How does a binder hold a surface built largely from rings, hydrocarbon and backbone? The site on this target, a secretion system C-terminal sorting domain-containing protein from Flavobacteriaceae, combines strands bearing tyrosine, methionine, leucine and several polar side chains with a loop of isoleucine, phenylalanine, glycine and glutamate. The binder is a nanobody, numbered sequentially along its chain. Every structure and effect on binding here is computed, not measured.

Target: MKKIYILFLMTFCLLVSAQEKVVNLPMQNSNIPQIADFKLYPNPVADRTVYITTKENKAKDIVVYNIFGEVVLKQRLIAKQLNISKLIPGMYLMQVTENKKTVTRKLVVK

Starting nanobody: QVQLVETGGGLVQPGGSLRLSCTASGFDFGNSIFTWYRQAPGKQRELVAVIFPGAGFTNYTDSVRGRFTISRDNTKNMVYLQMNSLKPEDTAVYYCNVRGNGSWGQGTQVTVSS

Predicted starting complex, target first:
Amino acid sequence: MKKIYILFLMTFCLLVSAQEKVVNLPMQNSNIPQIADFKLYPNPVADRTVYITTKENKAKDIVVYNIFGEVVLKQRLIAKQLNISKLIPGMYLMQVTENKKTVTRKLVVK
Amino acid sequence: QVQLVETGGGLVQPGGSLRLSCTASGFDFGNSIFTWYRQAPGKQRELVAVIFPGAGFTNYTDSVRGRFTISRDNTKNMVYLQMNSLKPEDTAVYYCNVRGNGSWGQGTQVTVSS
């Protein structure tokens, strides 16, 4: 198992330059994060708290939407921790704005 | 000021297709959530479809799922609703909107009749 993955990794590096598939990816604006080092975890989340970190770690405006685009949580966040205890289990879309840059991420609450 | 203009409505036979367009201006299009709503005579306005930015997650009301497709073109500031397999019950005025906007445009009339 590990050896197979290492082989894939090595082969991938040789072909890869392409992992940078990252690939063709297409340098689509929607696939490239506009906020450096954005992380949202844990996801899925089973507890009452998610963590949101970025390279700058400045104040953030958080909006969470249900799958119909209705707002279910709106908060200005100065810390890393967002309390999500009022969200029932389900799939949500979170928009985070920091320093005039915005990302949208799926959030799964268990 | 948010401006949303719907076009592309018309008269079509059952089973036909139409593509609605929405031209948007006055706000950050690329990070906005867009919706299509419709209102039949004597009924309340109802959600038809929603599209999110980024990965482009979409959702639909059950009565149109599989027949209608919402899409967006961020380079043209356009939102679309492709409507296939149209039924008489799809007859309505269709409105596009952006989440957070409390105003409605004129909409575009879609009439499905034999």

Each round makes substitutions in the binder and compares the result with the incumbent, the best design so far.

## Round 1: A55V

Is the A55V variant a poorer binder than the starting design? No, it is predicted to be better, and it becomes the incumbent. In CDR2, A55 makes no lasting contact, whereas V55 grazes the target's L93, T104 and K106. The branched side chain probably helps by reaching hydrocarbon surface that alanine is too short to cover.

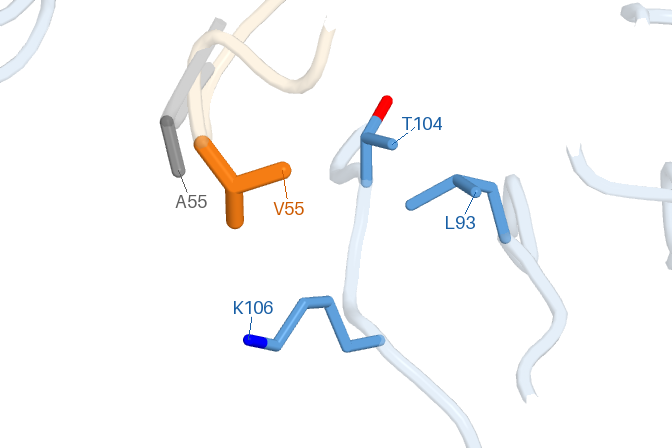
A55V beside target L93, T104 and K106, with the old side chain gray, the new one orange and target residues blue. Dashes in these pictures mark polar contacts in a single prediction; the text counts only contacts that most of the models share.

## Round 2: G56D

Should G56D be carried forward? It is optional: predicted binding is about the same, and the incumbent stays. Neither glycine nor aspartate at this CDR2 position engages the target. The binder's P53 gains a backbone hydrogen bond to target T104, and V55 settles against that threonine, without evident benefit.

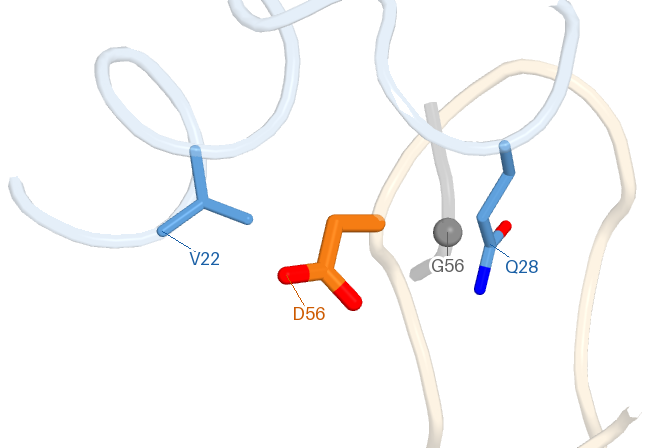
G56D with target V22 and Q28.

## Round 3: R99N

Does binding drop with R99N? Yes, it is predicted to drop steeply. In CDR3, R99 lies against target G69 and hydrogen-bonds to the backbone of F68 and G69. The variant has no reliable modelled placement, and asparagine is probably too short to replace those bonds.

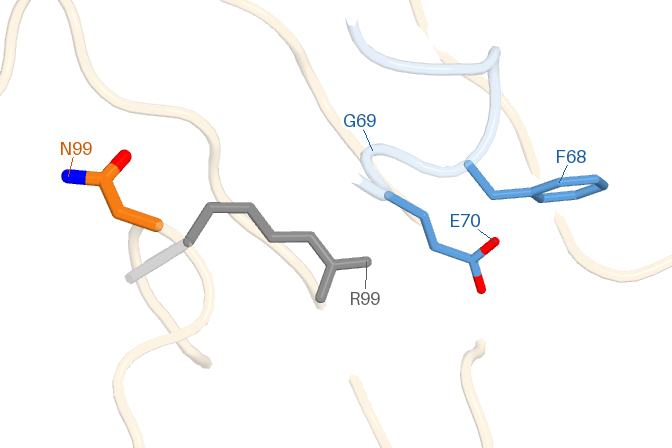
R99N overlaid on the earlier complex, with target F68, G69 and E70.

## Round 4: P53I/F57R

Does P53I/F57R render the binder less effective? Yes, far less in the prediction, with no dependable binding geometry. Within CDR2, P53 only brushes target Q95 and T104, while F57 covers I67, M91 and L93. Putting a charge on that hydrophobic patch could be costly, as could losing proline's rigidity, but the two effects cannot be separated.

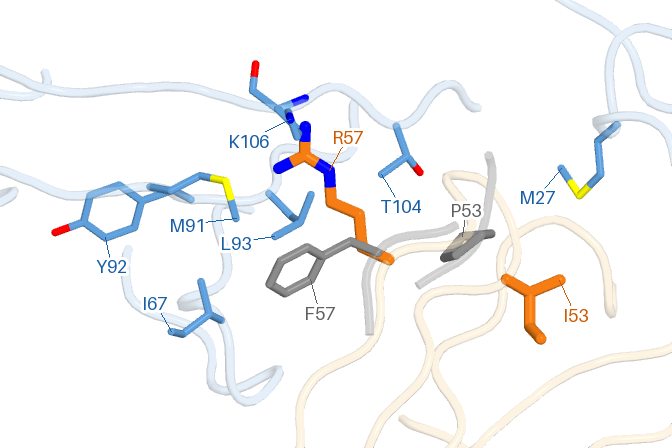
P53I/F57R overlaid on the earlier complex, with target I67, M91, L93 and T104.

## Round 5: F52K

Could F52K boost affinity? No, it is predicted to reduce it greatly. The CDR2 ring of F52 rests against target Y65, G69 and L93, and with lysine the binder's position becomes uncertain. A flexible, charged chain is presumably a poor stand-in for a flat, nonpolar ring.

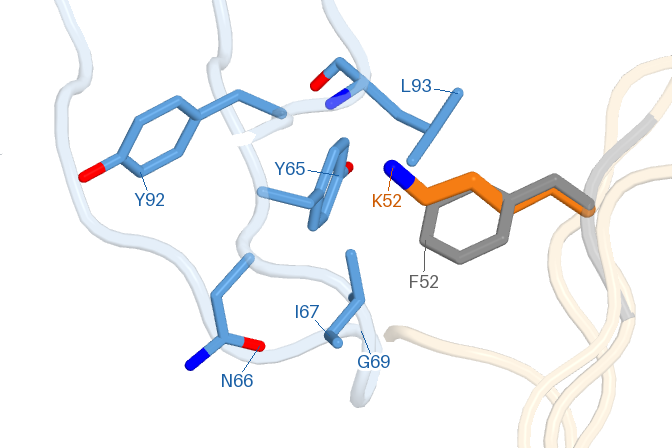
F52K overlaid on the earlier complex, with target Y65, G69 and L93.

## Round 6: I33V/F34M

Would I33V/F34M tighten or loosen the grip? The prediction is a tighter grip, so both substitutions join A55V in the incumbent. In CDR1, V33 keeps isoleucine's contact with target Y65, and neither F34 nor M34 engages the target. The binder's V55 now sits more firmly against target T104. A subtle repositioning may be responsible, but neither substitution can be credited alone.

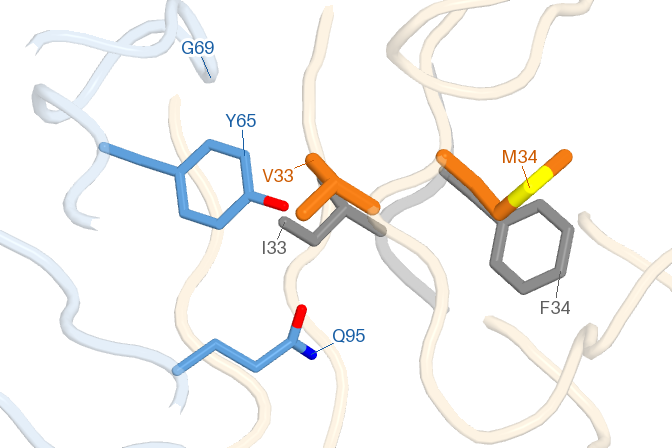
I33V/F34M with target Y65, G69 and Q95.

## Round 7: F52Y

Is the F52Y variant a poorer binder than the incumbent? Yes, it is predicted to be much poorer, and it cannot be placed with confidence. Tyrosine keeps the ring that meets target Y65, G69 and L93 but adds a hydroxyl. That group may lack either room or a hydrogen-bond partner.

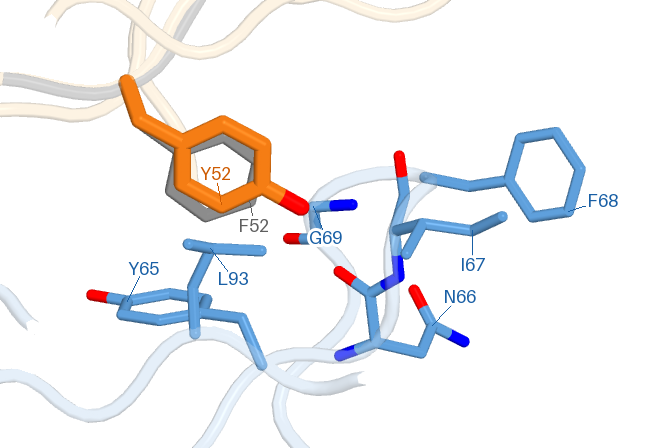
F52Y overlaid on the earlier complex, with target Y65, G69 and L93.

## Round 8: N31I/V50A

Should N31I/V50A be carried forward? No, it seems to undermine predicted binding severely, leaving no trustworthy complex. In CDR1, N31 makes a backbone hydrogen bond to target Q95 and touches T102, while V50 in CDR2 meets target F68. Isoleucine may fit its polar surroundings badly and alanine may leave a gap beside the ring, but the blame cannot be divided.

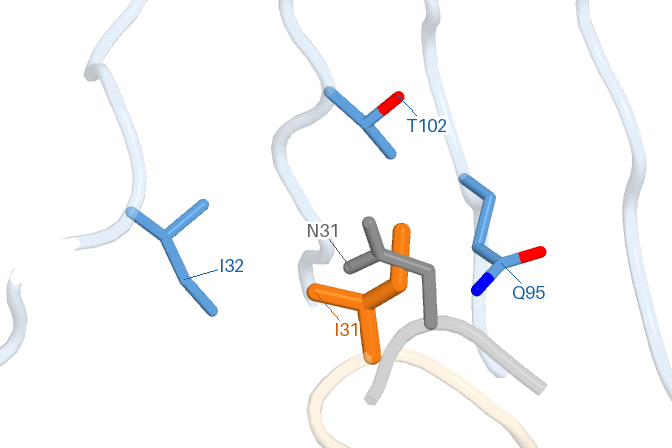
N31I, from N31I/V50A, with target I32, Q95 and T102.

## Round 9: F52A

Does binding drop with F52A? Yes, predicted binding falls sharply, and no convincing arrangement emerges. Alanine is nonpolar, but its lone methyl group probably cannot span target Y65, G69 and L93 as phenylalanine does.

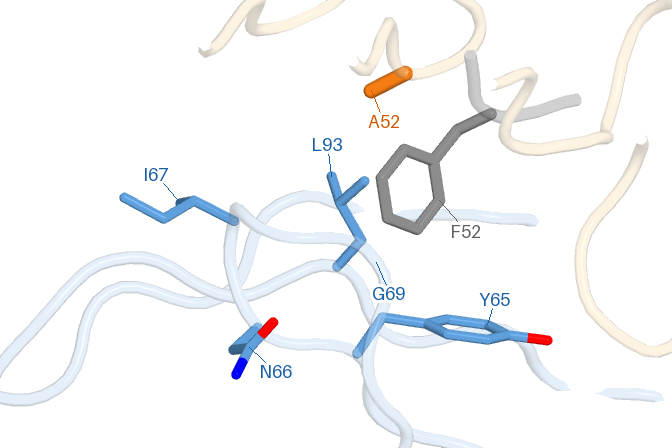
F52A with target Y65, G69 and L93.

## Round 10: F52L/R99S

Does F52L/R99S render the binder less effective? Yes, it is predicted to be far less effective, and its placement is unresolved. The pair removes both the F52 ring and the arginine that, in this incumbent, lies against target Y65 and G69 and bonds to the G69 backbone. Either loss might suffice, so leucine's own effect is unknown.

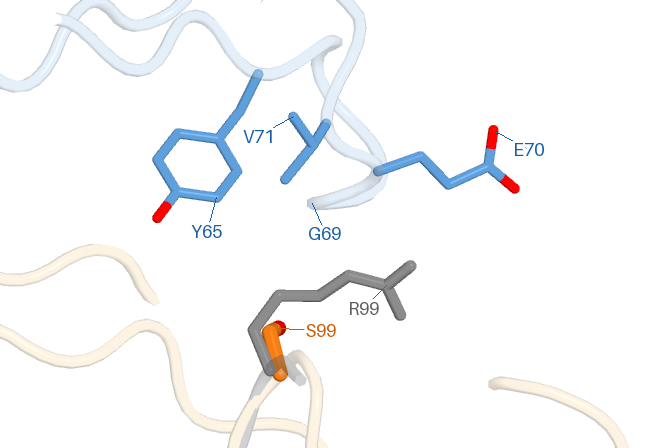
R99S, from F52L/R99S, overlaid on the earlier complex, with target Y65, G69 and E70.

## Round 11: N59Y

Could N59Y boost affinity? No, a large loss is predicted, with no well-defined complex. In CDR2, N59 hydrogen-bonds to the backbone of target I67 and nestles against F68. Tyrosine probably cannot make that short-range bond and may crowd the loop.

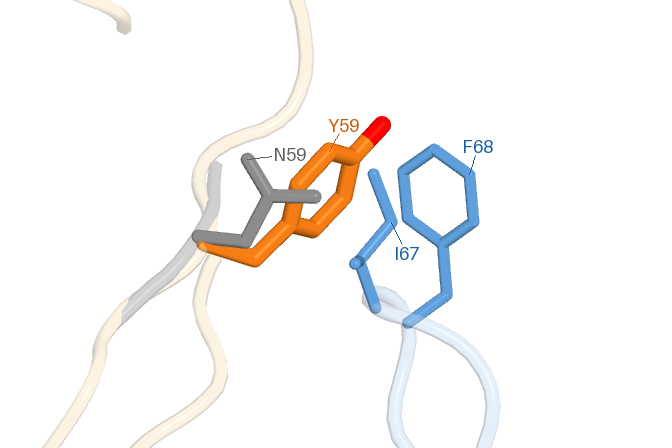
N59Y overlaid on the earlier complex, with target I67 and F68.

## Round 12: N31E

Would N31E tighten or loosen the grip? It is predicted to loosen it considerably. E31 retains both the backbone hydrogen bond to target Q95 and the contact with T102, so the contacts do not explain the loss. The longer, charged side chain may be harder to accommodate than asparagine.

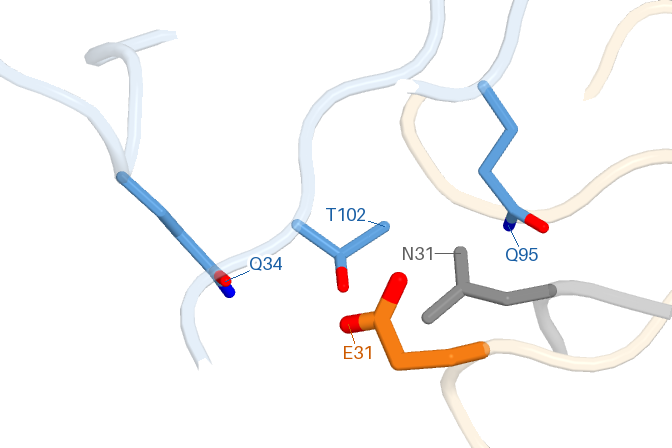
N31E with target Q34, Q95 and T102.

## Round 13: F52G

Is the F52G variant a poorer binder than the incumbent? Yes, far poorer by prediction, and it finds no reliable position on the target. Glycine offers no side chain to target Y65, G69 and L93, and it may also make CDR2 more flexible.

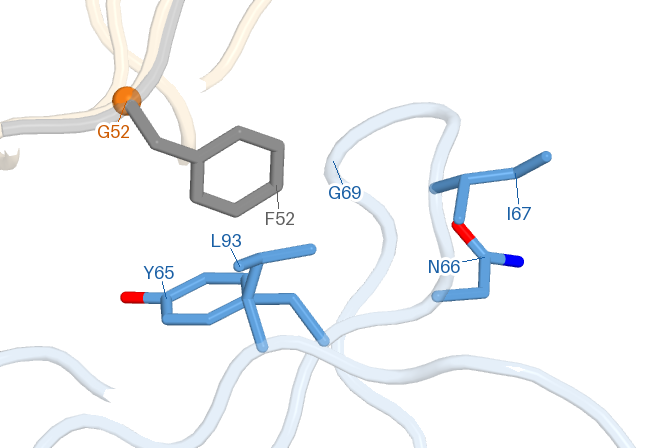
F52G overlaid on the earlier complex, with target Y65, G69 and L93.

## Round 14: G56D

Should G56D be carried forward now that I33V/F34M is present? Yes, it seems to boost predicted binding, and it joins the incumbent. G56 makes no lasting contact, whereas D56 just reaches target K106, and the binder's V55 and F57 now lie against that lysine. The backbone bond from P53 to target T104 also appears, as in round 2.

What differs from that round is the engagement of K106, perhaps encouraged by aspartate's opposite charge. A substitution that looks neutral in one background can evidently help in another.

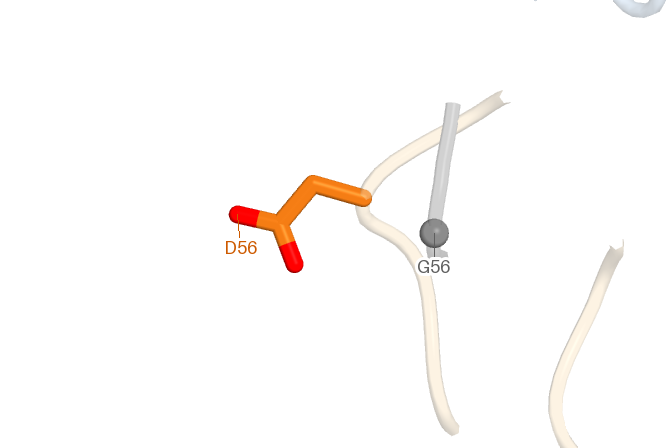
G56D, with no target residue near enough to be drawn.

## Round 15: F52M

Does binding drop with F52M? Yes, a steep drop is predicted. Methionine still touches target Y65 and L93 but loses G69. The binder shifts, and its F57 parts from target K106. Hydrophobic bulk alone seems insufficient, which suggests that phenylalanine's shape matters.

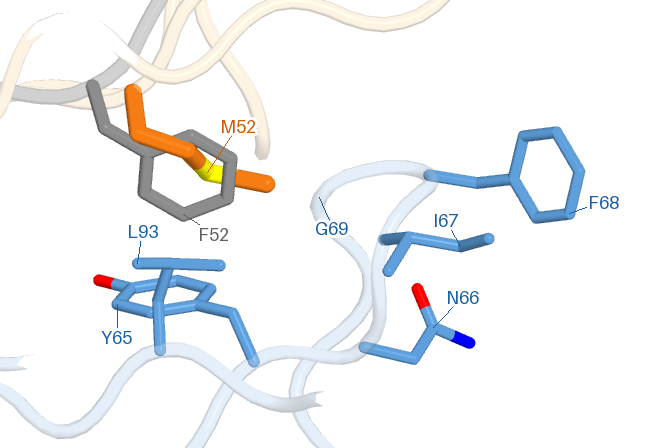
F52M with target Y65, G69 and L93.

## Round 16: G30D

Does G30D render the binder less effective? No, it is predicted to be about equally effective, and the incumbent stays. Neither residue at this CDR1 position holds a contact with the target, which probably explains why the charge is tolerated.

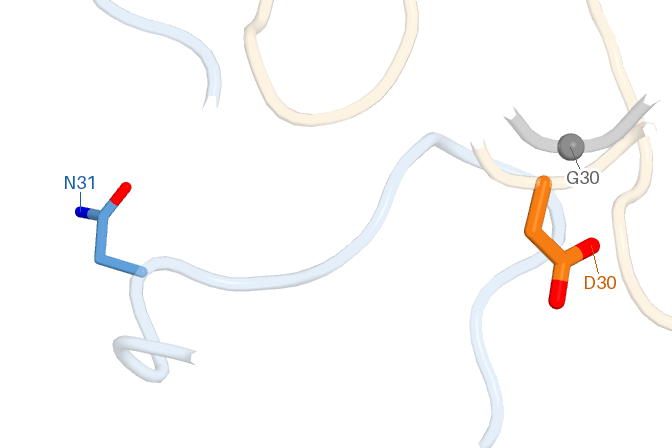
G30D with the target's N31.

## What the target wants

The best design carries I33V/F34M/A55V/G56D. It is predicted to bind far better than the starting nanobody, through a confidently modelled interface.

Final nanobody: QVQLVETGGGLVQPGGSLRLSCTASGFDFGNSVMTWYRQAPGKQRELVAVIFPGVDFTNYTDSVRGRFTISRDNTKNMVYLQMNSLKPEDTAVYYCNVRGNGSWGQGTQVTVSS

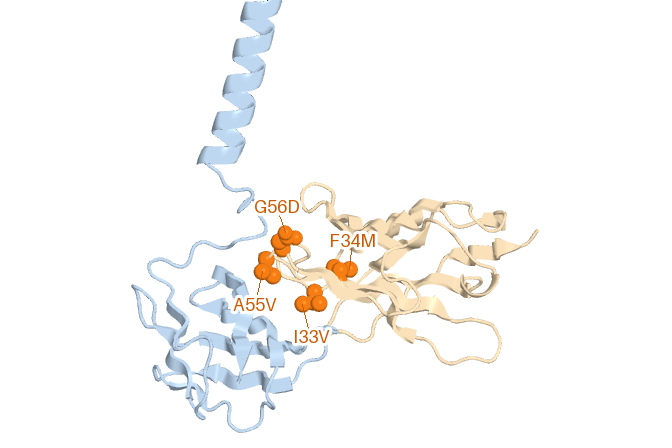
The final complex, with the target pale blue, the binder pale orange and the side chains that differ from the start as orange spheres.

The predictions favor a hydrophobic core with F52 against target Y65, G69 and L93. Every replacement tried alone there, whether small, charged, flexible or hydroxylated, fares much worse. Around it, the binder's F57 covers target I67, M91 and L93, V33 meets Y65, and V50 and framework L47 meet F68, although none of these is tested alone.

They also favor polar side chains with the reach to bond to the target loop's backbone: short N59 for I67 and long R99 for G69. Binder position 31, beside target Q95 and T102, does best with its neutral asparagine.

At the edge, the predictions favor a small branched hydrophobe at binder position 55, against target T104 and K106, with P53 bonding to T104 through backbone. Aspartate at binder position 56 helps once V33 and M34 are present. The changes to avoid are replacing the F52 ring, shortening R99, putting a bulky ring at 59 and introducing glutamate at 31.